# Side-chain requirements of a minibinder against filamentous hemagglutinin

A tryptophan on a β-strand is the most distinctive residue of the site studied here, on filamentous hemagglutinin from Pseudomonadaceae. The binder was a 93-residue miniprotein.

Target sequence, possibly a single domain: MSHVDVMSLVGTAVPERLRADGHIACWFVVVDGVMRSGPFTSLDAAGASKAIWLLEMARRQRGPHSLLA

Starting binder: NGVVVWFGDDSVEINVDEKEATKEDQVLAVIVAADAMRKKGPLIIIIEKDGEIIEEISEEDLVEKIRKGEVIVLSGKAFREGPEMILIVTIKN

A model of the two together, with the target as the first chain:
């Protein structure tokens, strides 16, 4: 029962290098409370990364049921 | 961290550390949450205080109240209600 979430840091919590480039928010993919990818500079980019994590997790769950060895 | 915003498929949660979050952090959290919800459907923003619904408010008016110090954002929660997206912002002051 893994959770894949997207979270955002905004304003003063944004890393300085991103703030210097004019970014006021950044996004991360968090899997079971652990930050796995990011920082992204858009929600859509983080969402795409989340989709990849969900596909990988589904593949791993199916893998054990598909093995005949 | 002053403010963290969590995004589900049709949901958002705004978590505010009142001691560390600036007015601008609160404003930005509302903006990013509202922007995400508008992509999912028509957005209704509601302010809540002390467990009571106060009023429906536009994003612009809520942002102005935060910048003027008239309200302090304590938390936010967004969800789908039929065709609409509801963002409830819990405030004080």
């Amino acid at each position: 029962m893994s959770h894949v979430d997207v979270m955002s840091l905004v304003g003063t919590a944004v890393p300085e290098r991103l703030r210097a480039d004019g970014h006021i928010a950044c996004w991360f993919v968090v899997v079971d409370g652990v930050m796995r990818s990011g920082p992204f500079t858009s929600l859509d980019a983080a969402g795409a990364s989340k989709a990849i994590w969900l596909l990988e997790m589904a593949r791993r769950q199916r893998g054990p049921h598909s093995l005949l060895a | 961290n002053g403010v963290v915003v969590w995004f589900g498929d049709d949901s958002v949660e705004i978590n505010v550390d009142e001691k560390e979050a600036t007015k601008e952090d609160q404003v930005l959290a509302v903006i990013v949450a509202a922007d995400a919800m508008r992509k999912k459907g028509p957005l209704i923003i509601i302010i809540e205080k002390d467990g009571e619904i106060i009023e429906e408010i536009s994003e612009e008016d809520l942002v102005e109240k935060i910048r003027k110090g008239e309200v302090i954002v304590l938390s936010g929660k967004a969800f789908r209600e039929g065709p609409e997206m509801i963002l409830i912002v819990t405030i004080k002051n």

All structures and outcomes below are computed predictions, plausible but unverified by measurement. Each variant was made from the running best, initially the starting binder, and its swap was carried forward only if it improved on that design.

## 1. D61T

Binder Asp61, in the second helix, had no lasting contact with the target. The affinity predicted for D61T showed no real departure from the running best. Threonine made no stable contact either, which probably explains why losing the charge mattered little.

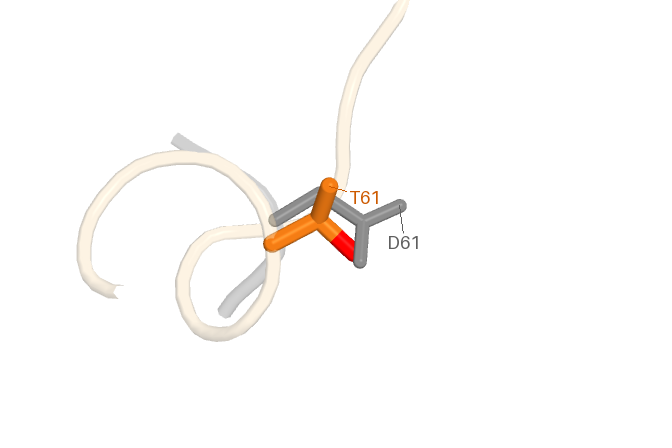
D61T, with the old side chain gray and the new one orange; target residues, otherwise blue, are too distant to be drawn. These views use one predicted model apiece and draw its polar contacts as dashes; some don't hold up in repeat predictions, and the text doesn't count them.

## 2. V5Y

Binder Val5, in the first strand, formed a backbone hydrogen bond with target Ser8. The V5Y variant's modelled affinity sank below the running best. The binder could not be placed reliably, perhaps because an aromatic ring crowded the paired strands.

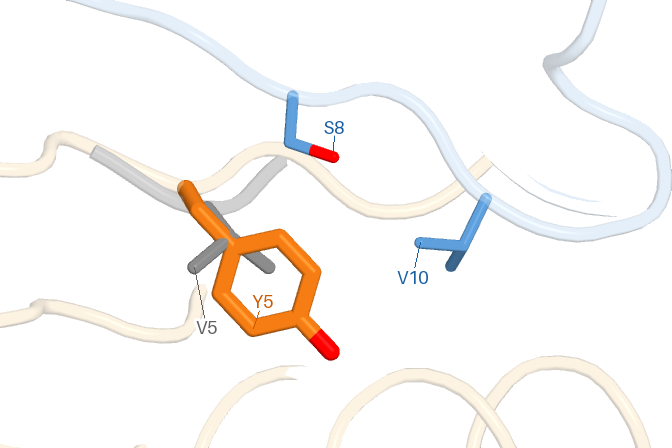
V5Y beside target Ser8 and Val10.

## 3. W6L

Binder Trp6, next along the strand, lay against target Asp5, Met7 and Val30. Compared with the running best, W6L was computed to be worse. No dependable bound arrangement emerged; leucine may have been too small to cover the surface spanned by the indole ring.

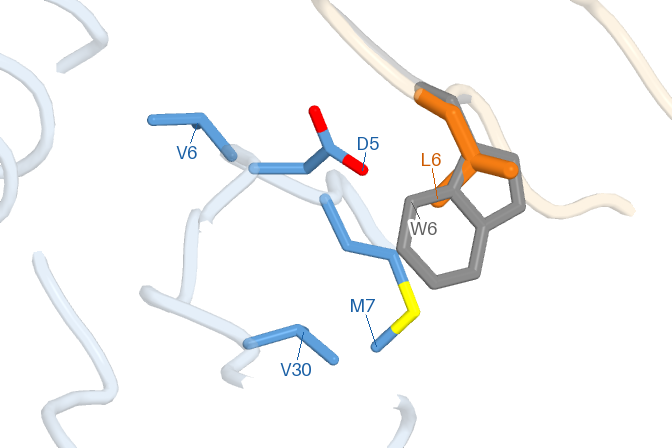
W6L with target Asp5, Val6, Met7 and Val30.

## 4. V5I

V5I lengthened binder Val5, whose steady contact was its backbone bond to target Ser8. Once the swap was made, the binder was predicted to bind more tightly, and it became the running best. Ile5 kept the bond and also rested against Ser8, suggesting that its extra carbon filled a small gap while its β-branching still suited the strand.

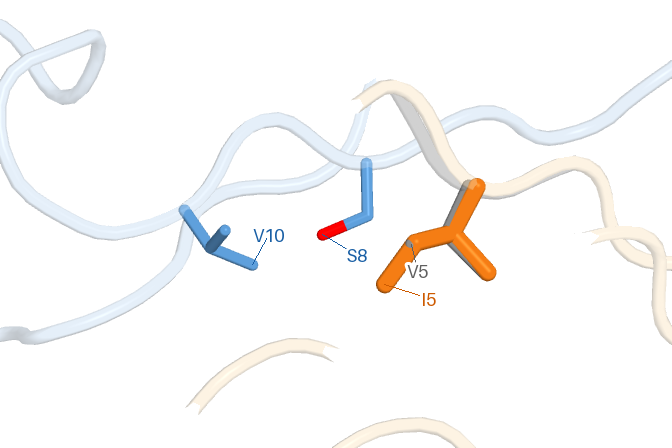
V5I beside target Ser8 and Val10.

## 5. A36Y

Binder Ala36, in the first helix, only grazed target Leu43. The prediction for A36Y was a steep decline in affinity from the running best. The complex became uncertain, plausibly because space sufficient for a methyl group could not hold a phenol ring.

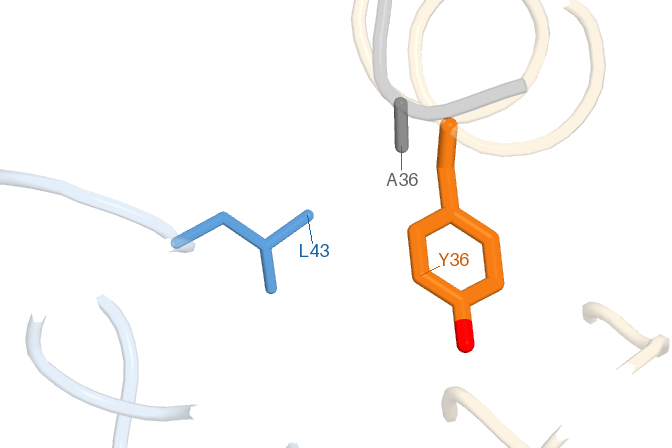
A36Y near target Leu43.

## 6. W6Y

W6Y substituted a smaller aromatic for binder Trp6, which covered target Asp5, Met7 and Val30. The variant's expected affinity fell below the running best. Tyr6 retained only Met7, and neighbouring binder Phe7 lost its own contact with that methionine. As with leucine, the missing property seemed to be tryptophan's breadth.

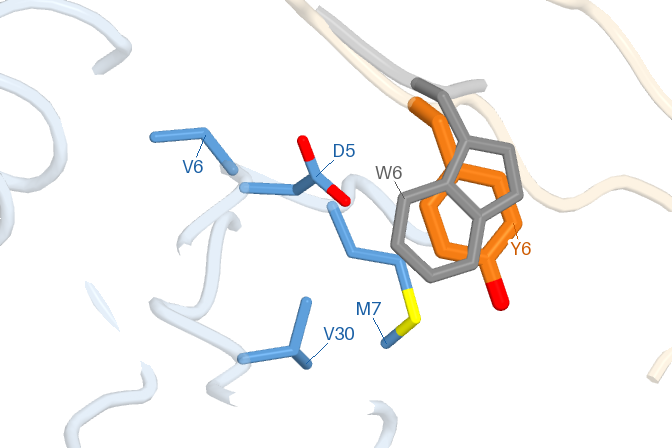
W6Y with target Asp5, Val6, Met7 and Val30.

## 7. V32R

Binder Val32, in the first helix, sat against the site's tryptophan, Trp27. Relative to the running best, V32R was modelled as far worse. No trustworthy binding mode remained, probably because a long, charged side chain fitted poorly into a close hydrophobic contact.

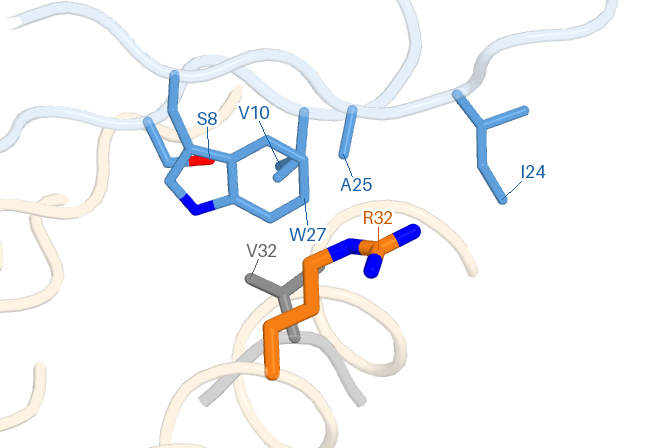
V32R among target Ser8, Val10, Ile24, Ala25 and Trp27.

## 8. D9Y

Binder Asp9, in a loop, formed a salt bridge with target Lys50. With D9Y in place, the binder was predicted to bind about as before. Tyr9 found no lasting partner, so the bridge apparently contributed little, as is common for ion pairs exposed to water.

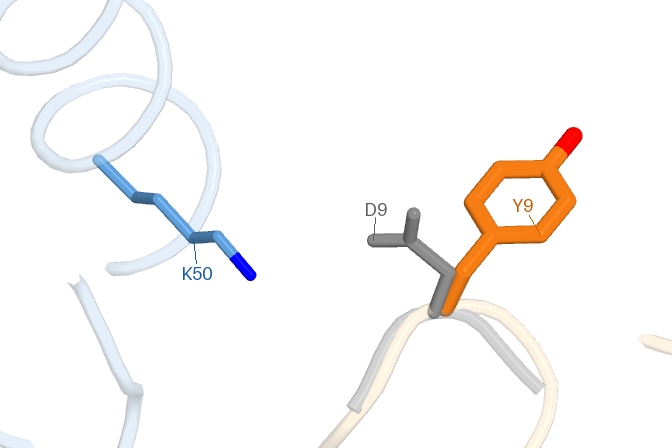
D9Y near target Lys50.

## 9. V4I

Binder Val4, in the first strand, touched target Met7. The computed affinity of V4I was essentially unchanged from the running best. Isoleucine met the same methionine, and its added carbon seemingly found nothing further to grip.

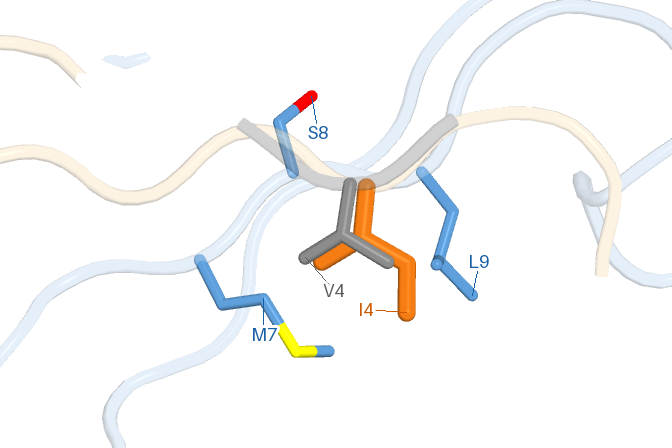
V4I with target Met7, Ser8 and Leu9.

## 10. I5W

Binder Ile5 both hydrogen-bonded to the backbone of target Ser8 and leaned against that residue. The I5W variant's predicted affinity dropped far below the running best. Its position on the target was unresolved, consistent with the crowding inferred for tyrosine here.

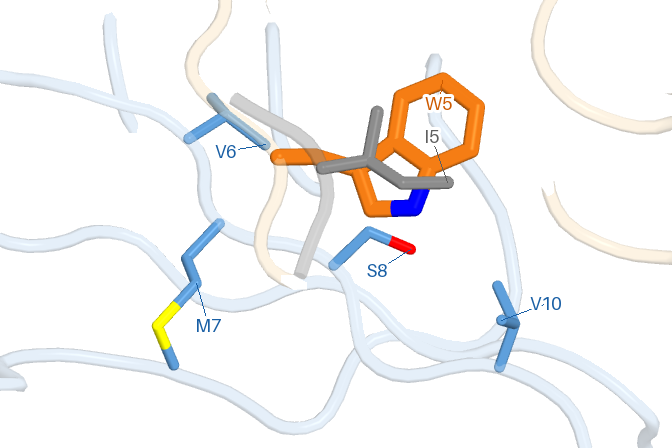
I5W with target Val6, Met7, Ser8 and Val10.

## 11. L28D

Binder Leu28, in the first helix, contacted target Val10 and Ile24. Set against the running best, L28D was computed to be far better, and it was carried forward with V5I.

Asp28 kept both partners and added target Gly11, while binder Ile31 and Val32 gained contact with target Ile24. The shorter side chain may have let the helix settle closer, improving its neighbours' packing. No salt bridge or hydrogen bond appeared for the carboxylate, so the role of its charge remained unexplained.

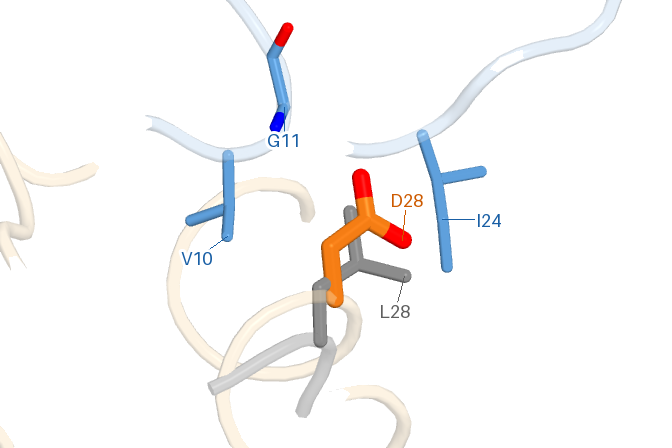
L28D beside target Val10, Gly11 and Ile24.

## 12. V32F

Binder Val32 now nestled among target Val10, Ile24, Ala25 and Trp27. Once V32F was introduced, the binder was expected to bind far more loosely. The model gave no reliable complex. Since hydrophobic phenylalanine fared like charged arginine, excess size was the likeliest shared cause.

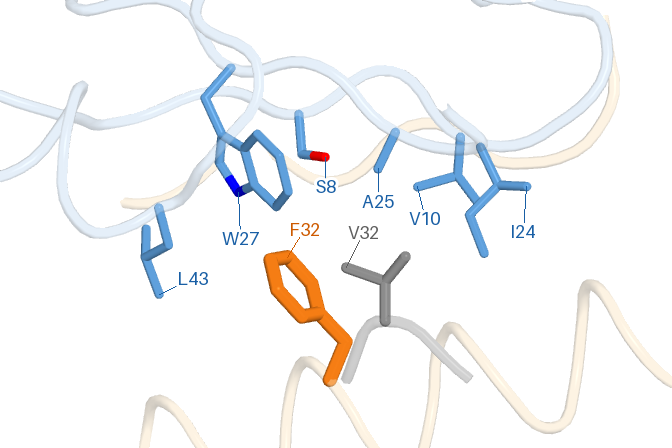
V32F among target Val10, Ile24, Ala25, Trp27 and Leu43.

## 13. N1P

Asn1, at the binder's amino terminus, touched target Leu9 and Ala13. The predicted affinity of N1P was an improvement over the running best, and the swap was retained. Pro1 contacted only Leu9. Its rigid, nonpolar ring may have suited that leucine better than a polar amide, although the contacts alone did not explain the gain.

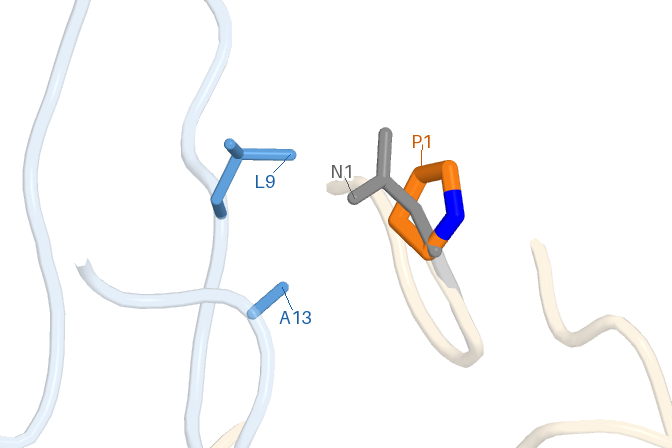
N1P near target Leu9 and Ala13.

## 14. D9E

Binder Asp9 by this stage only brushed target Lys50. The D9E variant's modelled affinity stayed level with the running best. Despite its longer reach, glutamate made no persistent contact, again suggesting that this loop position mattered little. Binder Val32 also lost contact with target Trp27, without evident cost.

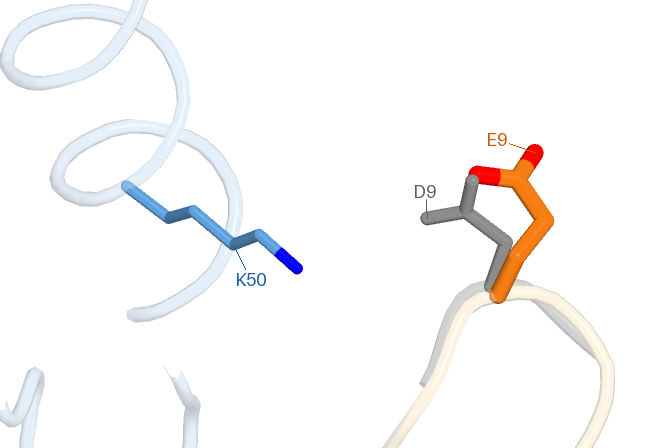
D9E near target Lys50.

## 15. I5L

Binder Ile5, still bonded to the backbone of target Ser8, now lay against target Val10. I5L and the running best were computed to be roughly equivalent. Leu5 preserved both interactions, which may have sufficed. Elsewhere, binder Phe7 lost target Met7, binder Asp28 lost target Val10, and the salt bridge from binder Lys39 to target Asp44 disappeared.

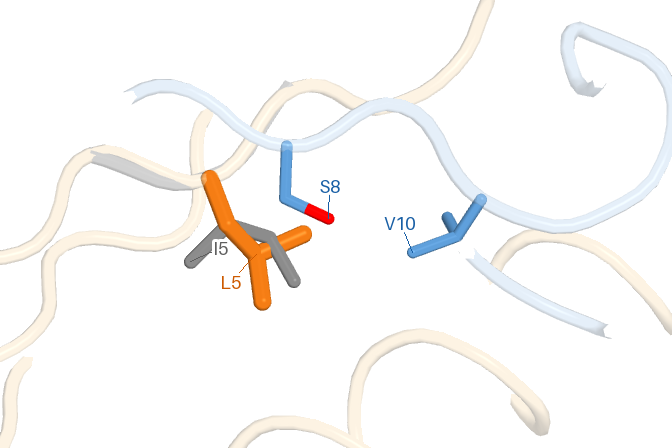
I5L beside target Ser8 and Val10.

## 16. I5N

I5N put a polar amide in place of binder Ile5, the partner of target Ser8 and Val10. With this swap, the binder was predicted to bind more loosely. Asn5 kept the backbone bond but lost Val10, and binder Lys39 again parted from target Asp44. Because the leucine variant had tolerated losing that bridge, polarity beside a hydrophobic valine was the more likely cause.

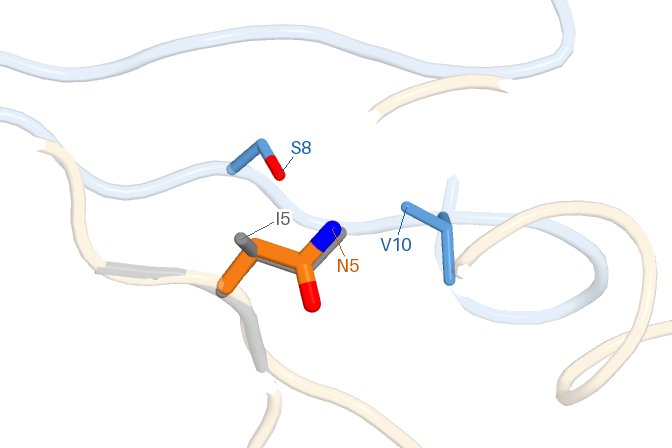
I5N beside target Ser8 and Val10.

## 17. P42K

Binder Pro42 occupied a loop with no sustained target contact. The affinity forecast for P42K was about that of the running best. Lysine also left the target unengaged, so its charge and flexibility presumably had little bearing on the interface.

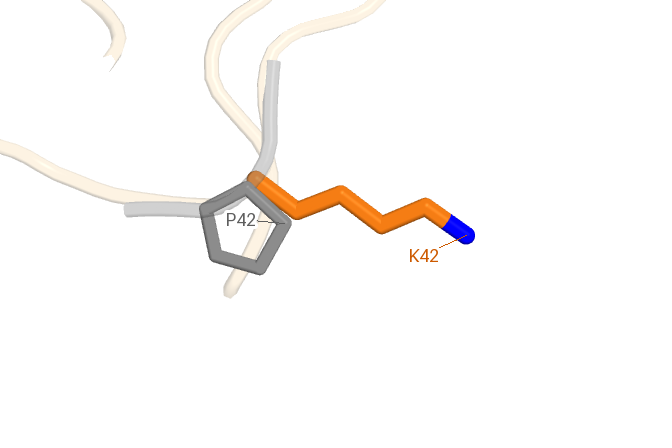
P42K, with no target residue near enough to be drawn.

## 18. I5V

I5V restored the starting residue in place of binder Ile5, which engaged target Ser8 and Val10. The variant's predicted affinity remained level with the running best. Val5 kept the backbone bond to Ser8 but lost Val10, as did binder Asp28 and Val32. The contacts did not explain why isoleucine's earlier advantage had faded; the intervening swaps may have reduced its importance.

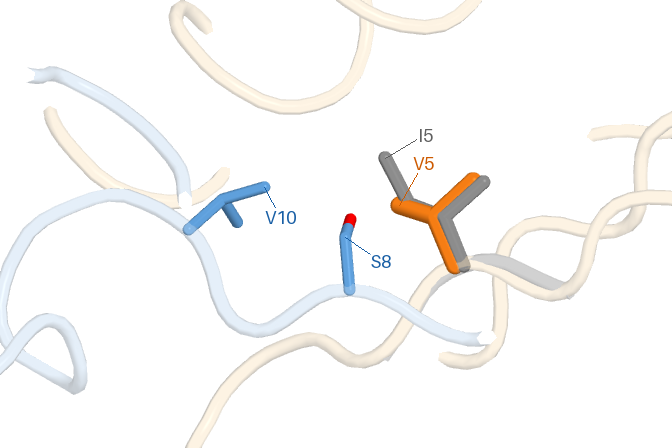
I5V beside target Ser8 and Val10.

## The overall best design and the target's preferences

The best design carried N1P+V5I+L28D and was predicted to bind far better than the start, with a confidently modelled interface.

Final binder: PGVVIWFGDDSVEINVDEKEATKEDQVDAVIVAADAMRKKGPLIIIIEKDGEIIEEISEEDLVEKIRKGEVIVLSGKAFREGPEMILIVTIKN

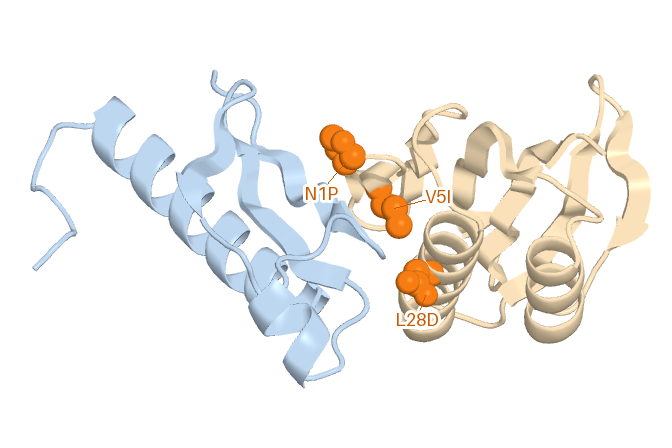
The whole final complex, with the target pale blue, the binder pale orange and the side chains changed by N1P+V5I+L28D as orange spheres.

The predictions favored a binder that engaged the target with both a strand and a helix. Along the strand, binder Ile5 and Phe7 formed backbone hydrogen bonds with target Ser8 and Val6, respectively, and the Phe7 ring reached target Trp27 and Leu43. Binder Val3 and Val4 covered target Val10 and Met7. Position 5 favored a modest aliphatic side chain (isoleucine, leucine or valine in the final background), position 6 favored tryptophan, and position 1 favored proline over asparagine.

On the helix, the predictions preferred aspartate to leucine at position 28, and compact residues at 32 and 36, facing target Trp27 and Leu43. Binder Asp25 hydrogen-bonded to target Thr12 and binder Ile31 touched target Ile24, though neither was varied. Salt bridges to target Lys50 and Asp44 appeared dispensable. The changes to avoid, as modelled, were aromatic rings or a polar amide at binder position 5, smaller replacements for Trp6, and bulky side chains at 32 or 36.